# Designing an antibody against an Hfq-related protein

The target is an Hfq-related domain-containing protein from the Terrabacteria group.

Target sequence, whose residues carry no prefix: MLTEFDTSLPSVRQVQNLIKDTGLVEIKLLTGDVLTGKILWQDIQCLMLADESGQKVTIWKHAIAYLKPQG

Starting antibody Fv, with heavy (H:) and light (L:) chains each numbered sequentially: VH: QVQLQQSGAELAKPGASVNLSCKASGYTSPWKAIHWVKQRPGQGLEWIGYIDLNNGKTSYNQQFKDKATLTADKSSSTAYMQLSRLTYEDSSVYYCARLSSVKGPSGDWNAVWGTGTTVTVSS VL: DVLMTQIPLSLPVSLGDQASISCRSSQNFEGEYDLLFLEWYLQKPGQSPKLLIYKASDRASGVPDRFSGSGSGTDFTLKISRVEAEDLGVYYCFQSFQLPHTFGSGTKLEIK

Modelled complex:
Amino acid sequence: MLTEFDTSLPSVRQVQNLIKDTGLVEIKLLTGDVLTGKILWQDIQCLMLADESGQKVTIWKHAIAYLKPQG
Amino acid sequence: QVQLQQSGAELAKPGASVNLSCKASGYTSPWKAIHWVKQRPGQGLEWIGYIDLNNGKTSYNQQFKDKATLTADKSSSTAYMQLSRLTYEDSSVYYCARLSSVKGPSGDWNAVWGTGTTVTVSS
Amino acid sequence: DVLMTQIPLSLPVSLGDQASISCRSSQNFEGEYDLLFLEWYLQKPGQSPKLLIYKASDRASGVPDRFSGSGSGTDFTLKISRVEAEDLGVYYCFQSFQLPHTFGSGTKLEIK
Repeated sequence: MLTEFDTSLPSVRQVQNLIKDTGLVEIKLLTGDVLTGKILWQDIQCLMLADESGQKVTIWKHAIAYLKPQG
Repeated sequence: QVQLQQSGAELAKPGASVNLSCKASGYTSPWKAIHWVKQRPGQGLEWIGYIDLNNGKTSYNQQFKDKATLTADKSSSTAYMQLSRLTYEDSSVYYCARLSSVKGPSGDWNAVWGTGTTVTVSS
Repeated sequence: DVLMTQIPLSLPVSLGDQASISCRSSQNFEGEYDLLFLEWYLQKPGQSPKLLIYKASDRASGVPDRFSGSGSGTDFTLKISRVEAEDLGVYYCFQSFQLPHTFGSGTKLEIK
């Protein structure tokens, strides 16, 4: 179990690049909900996603089924 | 490239309603929201609200909640704004716009504005 | 609502001058991530607004490098290193990190 943010992980690096590039992603939650937006930041447990209107939602990483870069 | 084609100028009497349209063409971005902005002659820009062309979700500036009604036709990629109970203070240019910039696979998707629709309220 | 206050409201310049326009937000842009939601627009006479700067500091495609944006927290600045005739018009800052979204009051850049 990781207790600190590990930037060597490929999944963390992918998200770092998406944040840097302000790339659009599709995120599917385990609830079945599908969200589209820009990832603003990440930490060990969470992502912050902003939709097109600037509305923000914090997503707990463990609730994500998949993350798909758009385009 | 994305273009926002707005309907022509409107002349109306106080108390009437008008419908403005904004058709998105060349629209390849996954973003679907169209924002509406008011500008009175010689004045600044006021954000009215947005509508998502895909699902019809809206958000309004409270100042315009009883003045503007936003609708969309998904099949024609067209956003509409109805202005009701017009007064002289509603005389303005009304813009539709995409206001969010986003990275895309072949370049950035910058904000795009329509050319505006002038509404004139006079008796 | 987030109030975006611009200073000055009018900025007379000579061609070739440096220009500086300030925008102050009534609410804090927290960290670097809120900066995604600060933009600058130029509206030339008789035209629709056009995006100049997004993310507080990134130039939009086709915008000359004489334009630069900076700032954090509540204070943001747009600078033009050498004003050209095509730069004349009204400059607006814009926030979209909260609803309702709001434009600044505008700064008119004009010839002395």

All structures and binding effects here are computed, and only experiments could confirm them.

## H:S100N/H:S101P

With H:S100N/H:S101P, predicted affinity is higher than for the starting design. In CDR-H3, asparagine keeps the serine's faint contact with E52 and also brushes K38. The hydrogen bond from position 101 to K38 uses the binder's backbone and survives the change. Proline may steady that backbone, though we cannot credit either replacement alone. This candidate becomes the incumbent, our best design so far.

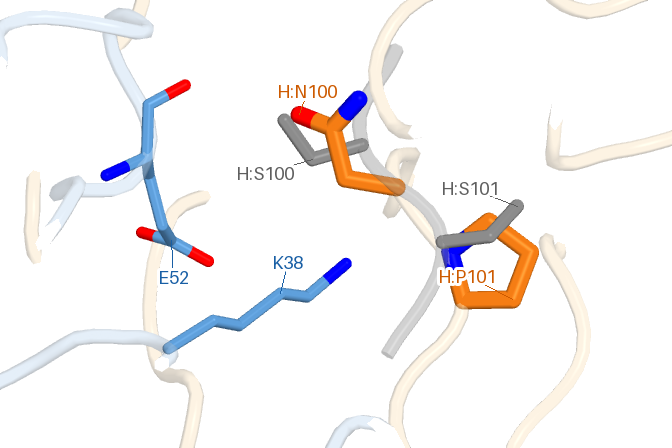
H:S100N and H:S101P near K38 and E52, with old side chains gray, new ones orange and target residues blue. Here and below, any dashes link polar atoms that lie close in one sampled model; a bond that most other predictions lack is treated as absent in the text.

## H:P101G/H:G104R/L:F97L/L:H101Y

These replacements are expected to reduce affinity sharply. In the incumbent, H:P101 bonds to K38, L:H101 rests against S53, L:F97 grazes S53 and G54, and H:G104 has no lasting contact. The candidate cannot be placed reliably on the target, so altered CDR-H3 flexibility is only a guess at the cause.

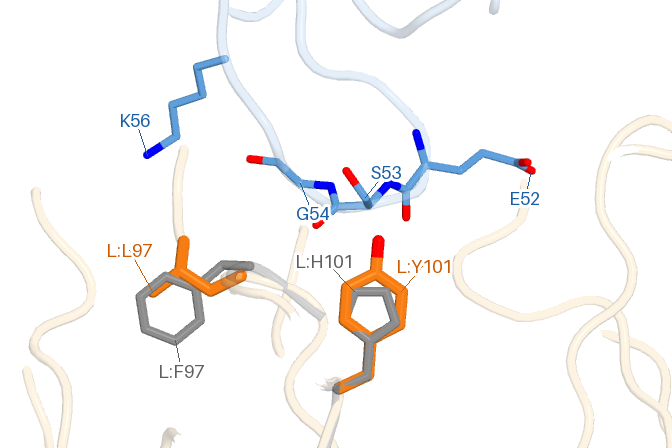
L:H101Y and L:F97L, overlaid on the earlier pose, near E52, S53, G54 and K56.

## L:L99K

Predicted affinity is lower with L:L99K. This CDR-L3 leucine sits against S53, which lysine only skims. A compact, nonpolar side chain probably fits beside this target loop better than a flexible, charged one. We keep leucine.

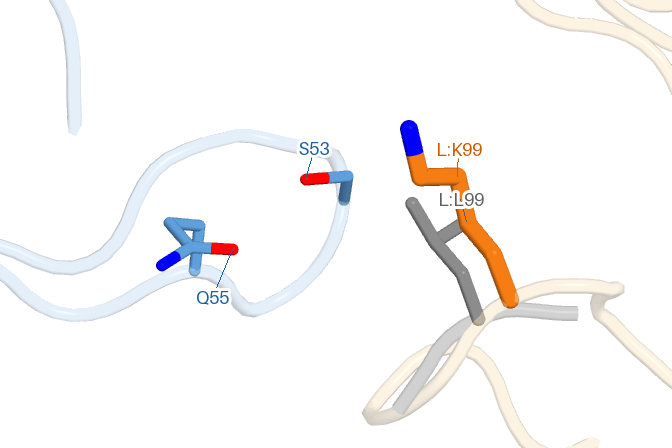
L:L99K beside S53 and Q55.

## H:P30V/H:N100V/H:K103I/L:H101Y

For this candidate, predicted affinity is much lower. The original residues meet Q70 and G71 (H:P30), K38 and E52 (H:N100, lightly), D21 (H:K103) and S53 (L:H101). No dependable binding mode emerges, leaving the cause open. L:H101Y has now appeared in two large losses, but never alone.

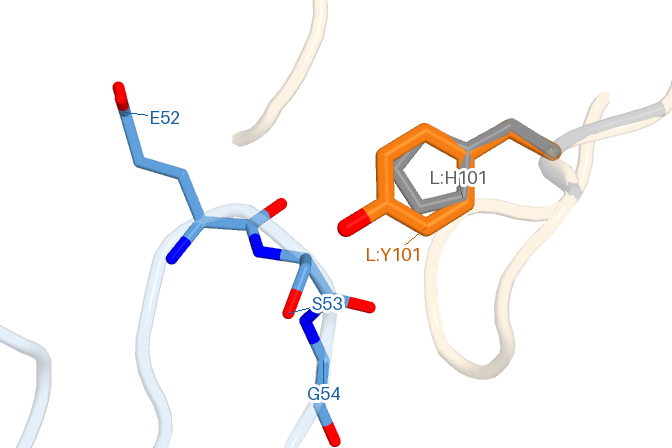
L:H101Y, overlaid on the earlier pose, near E52, S53 and G54.

## H:Y50V

H:Y50V is expected to reduce affinity. The CDR-H2 tyrosine lies against S53, whereas valine only grazes E52. L:L99 picks up Q55, but in this setting that apparently does not make up for the missing ring. The incumbent stays.

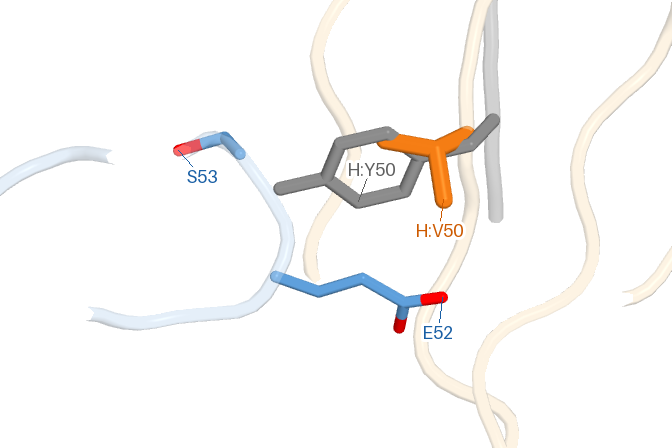
H:Y50V beside E52 and S53.

## H:P30I/H:A33L/L:F37L/L:F97Y

Here predicted affinity is far lower. The incumbent sets H:P30 against Q70 and G71, H:A33 against E52, and L:F37 against A50 and G54, with L:F97 lightly touching nearby. Leucine might crowd E52 or fill the space of L:F37 poorly, but the candidate's placement is too uncertain to tell.

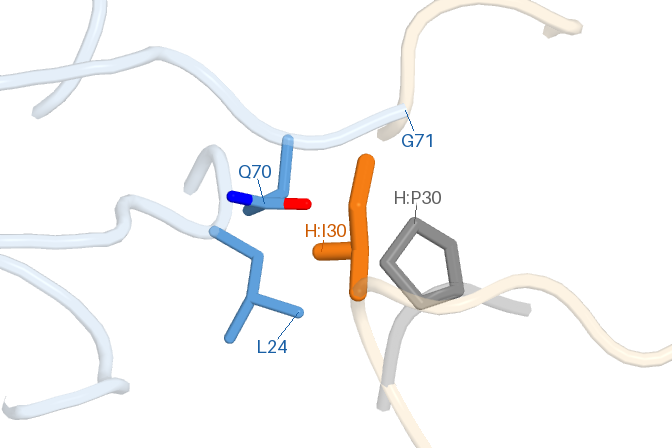
H:P30I, overlaid on the earlier pose, near L24, Q70 and G71.

## H:N100Q/L:L99K

The pair H:N100Q/L:L99K is expected to reduce affinity. It lengthens the amide near K38 and E52 and removes the leucine beside S53. We have no trustworthy pose, and since the lysine was unfavorable alone, glutamine's share is unclear.

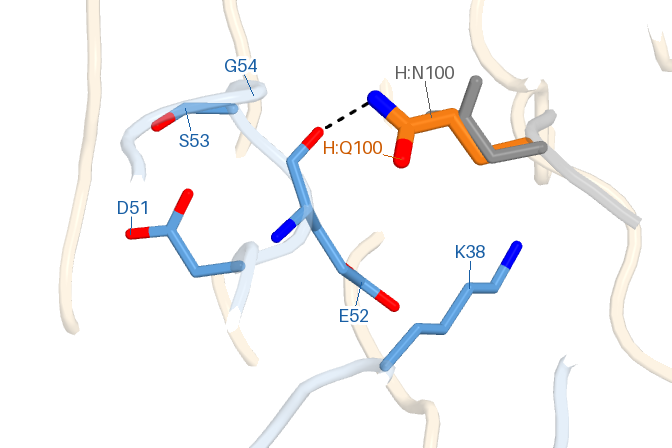
H:N100Q with K38, D51, E52, S53 and G54.

## H:Y50V/L:E30L/L:G31E/L:A56V

Together, these replacements are expected to enhance affinity. The binder shifts, and H:V50 now nestles against S53, as the tyrosine did. H:S59 gains a hydrogen bond to the S53 backbone, the backbone of L:F97 bonds to K56, and L:L99 moves from S53 to G54. Meanwhile H:W31 loses its bond to E52, and L:F37 leaves G54.

None of the three light-chain positions holds a lasting target contact, before or after. Because valine alone was unfavorable, we can infer that one or more of them helps indirectly, perhaps by reshaping the loops. All four carry forward in the new incumbent.

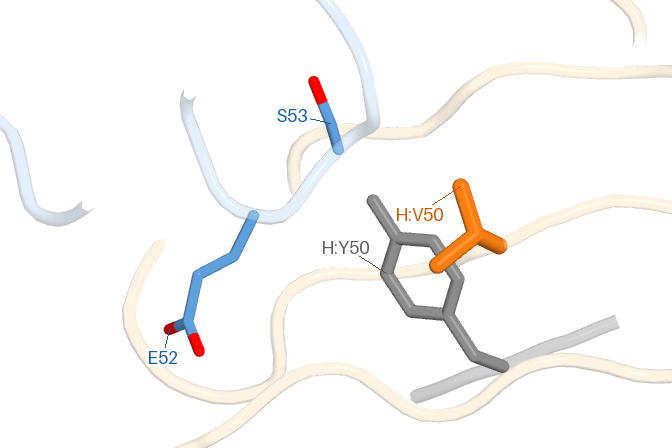
H:Y50V beside E52 and S53.

## H:N100D/L:D34L/L:L36G/L:F97Y

Predicted affinity is lower for this combination. In CDR-L1, L:D34L removes a salt bridge to K56, and L:L36G removes the side chain resting on T22. As the binder moves, H:D100 makes no lasting contact despite a charge complementary to K38, and H:P101 loses its bond to that lysine. L:Y97 keeps the backbone bond to K56 and adds packing there, apparently too little to compensate.

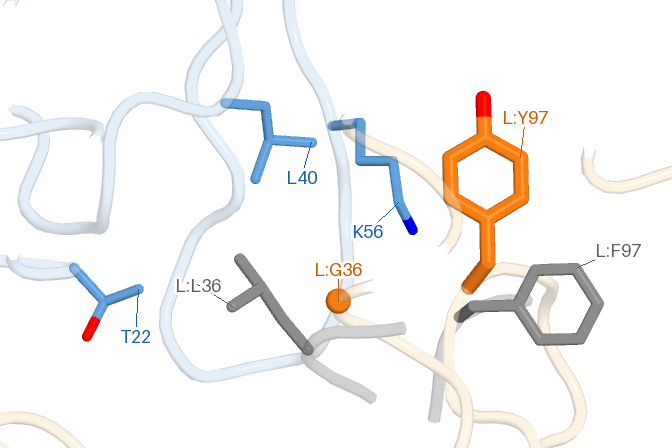
L:F97Y and L:L36G with T22, L40 and K56.

## H:N100Q/L:F37D/L:F97Y/L:L99N

This set is expected to reduce affinity substantially. H:Q100 still brushes K38, and L:Y97 still bonds to K56. L:F37D trades nonpolar contact with L40 for a salt bridge to K56, but L:D34 loses its own, so the bridge merely changes hands. L:L99N gives up G54 and Q55, and the shifted pose lacks the bonds from H:S59 and H:P101. Losing both hydrophobic side chains plausibly contributes.

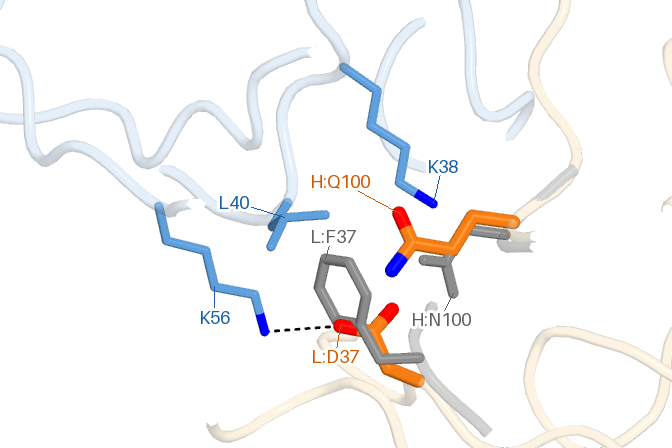
L:F37D and H:N100Q near K38, L40 and K56, with the old binder overlaid on the new pose.

## H:P30Y

With H:P30Y, predicted affinity is higher. The CDR-H1 proline touches L24 and Q70, while tyrosine has no lasting target contact at all. The gains lie elsewhere: H:K32 settles against T36, H:D52 meets E52, and H:N55 bonds to the backbone of V34, in a target strand. Proline restricts backbone geometry, so replacing it may let the heavy-chain loops seat better. This becomes the incumbent.

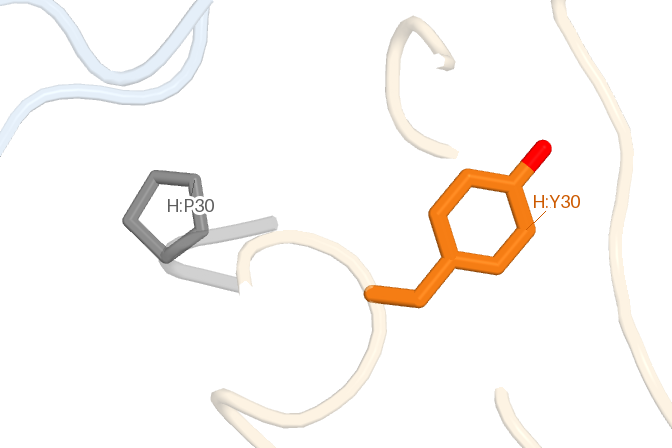
H:P30Y, with the old binder overlaid on the new pose and no target residue close enough to draw.

## H:Y30P/L:L35P

Predicted affinity is much lower with H:Y30P/L:L35P. The restored proline touches L24, and light-chain position 35 stays out of contact. The binder moves, gaining contacts with E52 and K38 but losing those that arrived with tyrosine at H:K32, H:D52 and H:N55. That fits an indirect role for position 30, although the second proline may also distort CDR-L1.

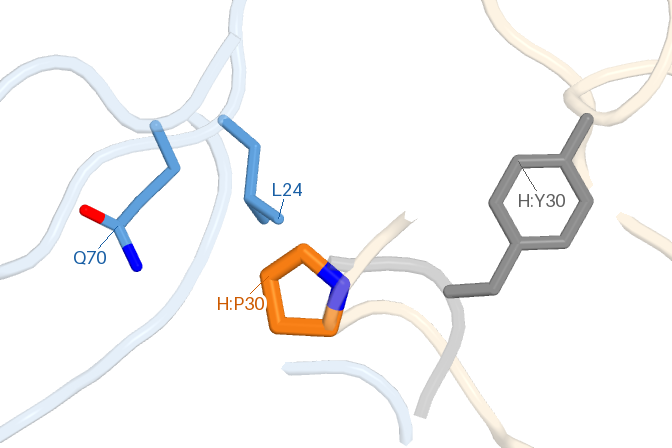
H:Y30P beside L24 and Q70.

## H:S29T/H:D52L/H:N55Q/L:L36R

We expect these replacements to reduce affinity greatly. H:S29T and H:N55Q lose hydrogen bonds to the backbones of Q70 and V34, suggesting that even similar side chains can miss the required geometry. H:L52 still meets E52, and L:R36 exchanges packing on T22 for a bond to the I19 backbone. H:K57 gains a bond to Q55, but H:S59 releases S53.

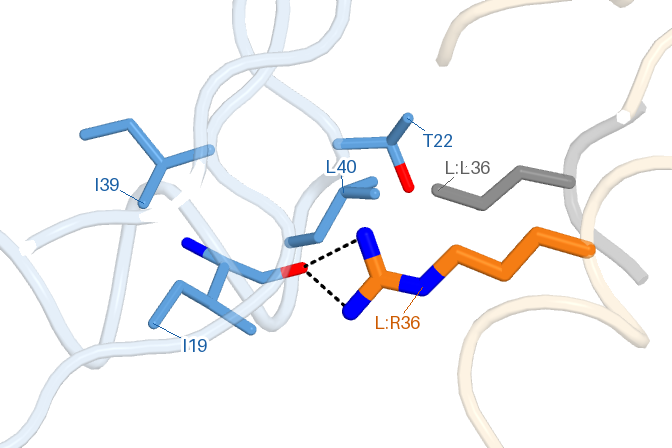
L:L36R among I19, T22, I39 and L40.

## H:Y27G/H:D52Y/H:R98V/L:L36W

For this candidate, predicted affinity is far lower. The new aromatics do find partners: H:Y52 leaves E52 to bond with S53, and L:W36 extends from T22 to I19, I39 and L40. However, H:R98V removes a salt bridge to E52, H:Y27G drops faint contacts with Q70 and G71, and the displaced binder loses its bonds from H:N55 and H:S59. Added bulk seems a poor substitute for these polar interactions.

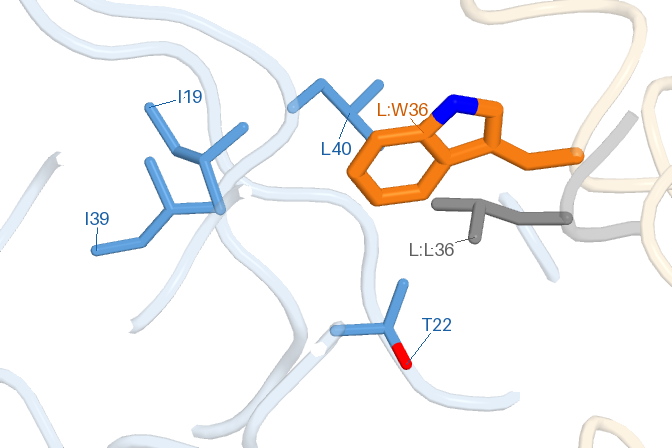
L:L36W among I19, T22, I39 and L40.

## H:Y30P/H:N110T

H:Y30P/H:N110T is expected to reduce affinity markedly. Proline now touches Q70, while position 110 in CDR-H3 has no lasting contact with either side chain. Again H:D52 leaves E52 and H:N55 leaves V34. The repetition points toward the proline, though threonine may contribute.

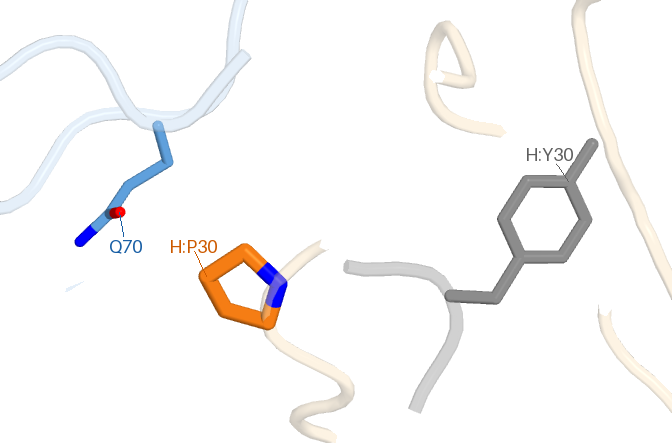
H:Y30P beside Q70, with the old binder overlaid on the new pose.

## H:D52N/H:P101Q/H:S106P/H:A111F

Predicted affinity is considerably lower here. H:N52 loses the aspartate's contact with E52, H:Q101 keeps the backbone bond to K38, and positions 106 and 111 remain off the target. The binder shifts, with H:H35 and L:H101 bonding to the backbones of E52 and S53, while H:K32, H:N55 and H:S59 lose their holds. A reshaped CDR-H3 could be responsible, but no replacement is isolated.

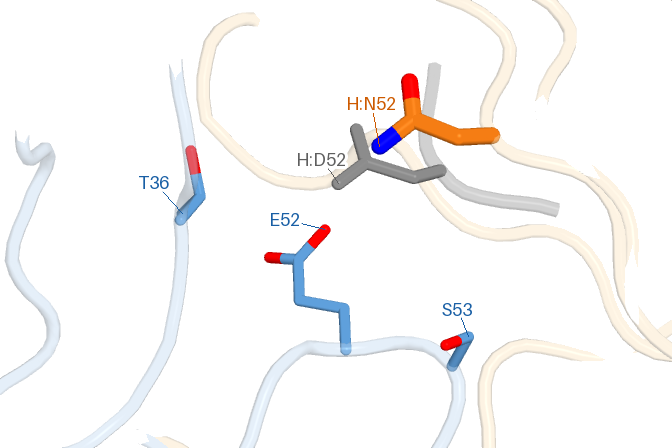
H:D52N near T36, E52 and S53.

## H:N100A

On its own, H:N100A is expected to reduce affinity sharply. In the incumbent, this asparagine now forms a hydrogen bond to K38. Alanine has no polar side chain and only grazes the lysine. The binder moves, and although L:H101 gains a bond to S53, the contacts from H:K32, H:D52 and H:N55 disappear. The amide probably helps position the whole heavy chain.

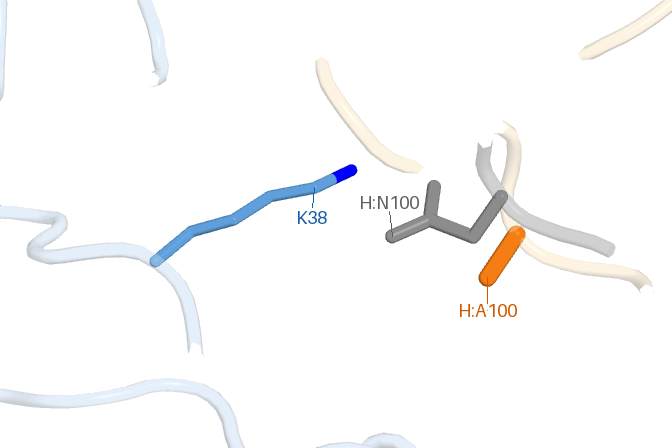
H:N100A beside K38.

## H:R98Y

With H:R98Y, predicted affinity is much lower. Arginine at the base of CDR-H3 forms a salt bridge with E52, while neutral tyrosine makes no lasting contact. H:N55 also loses V34, though H:N100 gains a backbone bond to K38. Pairing the charge of E52 appears important, so we keep arginine.

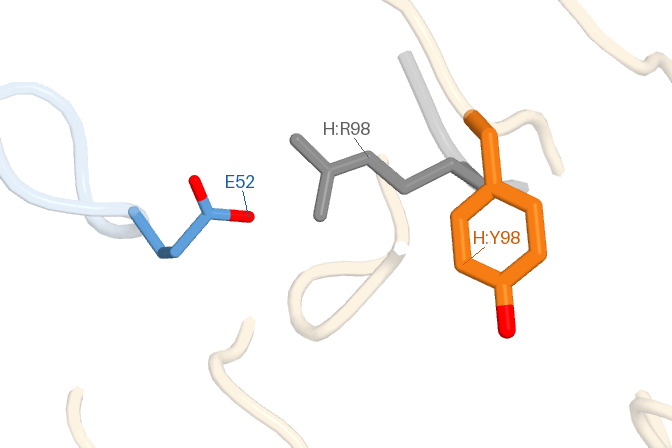
H:R98Y beside E52.

## What the predictions favor

The best design is the incumbent established by H:P30Y, which also carries H:Y50V/H:S100N/H:S101P/L:E30L/L:G31E/L:A56V. Its predicted affinity is far higher than at the start, and its interface is modelled with confidence.

Final sequence: VH: QVQLQQSGAELAKPGASVNLSCKASGYTSYWKAIHWVKQRPGQGLEWIGVIDLNNGKTSYNQQFKDKATLTADKSSSTAYMQLSRLTYEDSSVYYCARLNPVKGPSGDWNAVWGTGTTVTVSS VL: DVLMTQIPLSLPVSLGDQASISCRSSQNFLEEYDLLFLEWYLQKPGQSPKLLIYKVSDRASGVPDRFSGSGSGTDFTLKISRVEAEDLGVYYCFQSFQLPHTFGSGTKLEIK

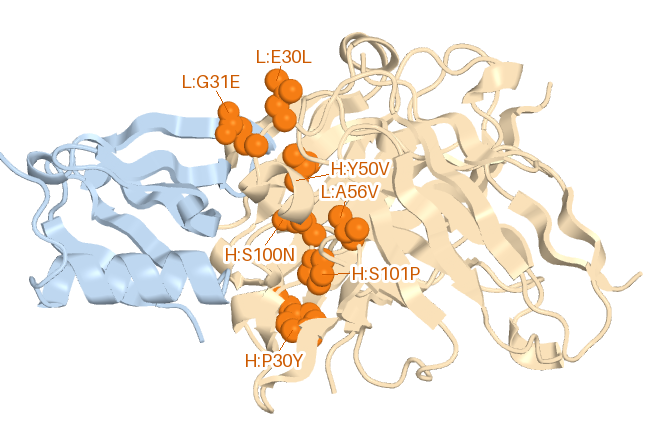
The whole final complex, with the target pale blue, the binder pale orange and side chains that differ from the start as orange spheres.

The predictions favor a heavy chain with precisely placed polar groups. Single replacements give the clearest support to positively charged H:R98 opposite E52 and the short amide of H:N100 opposite K38. Around them, H:K57 pairs with D51, H:N54 bonds to T36, and the small polar side chains of H:S29, H:N55 and H:S59 bond to the backbones of Q70, V34 and S53. Every candidate that loses the V34 bond has much lower predicted affinity, though each changes other contacts too.

On the light chain, the predictions favor nonpolar and aromatic side chains: L:Y33 and L:F37 around L40, L:L36 against T22, and L:L99 beside G54. K56 is met by the backbone of L:F97.

Avoid proline at heavy-chain position 30, lysine at light-chain position 99, and replacements that strip the partners from E52 or K38. Be wary of trading established interactions for extra bulk, and judge each replacement in context, since H:V50 is favored only in company and H:Y30 appears to help without holding the target itself.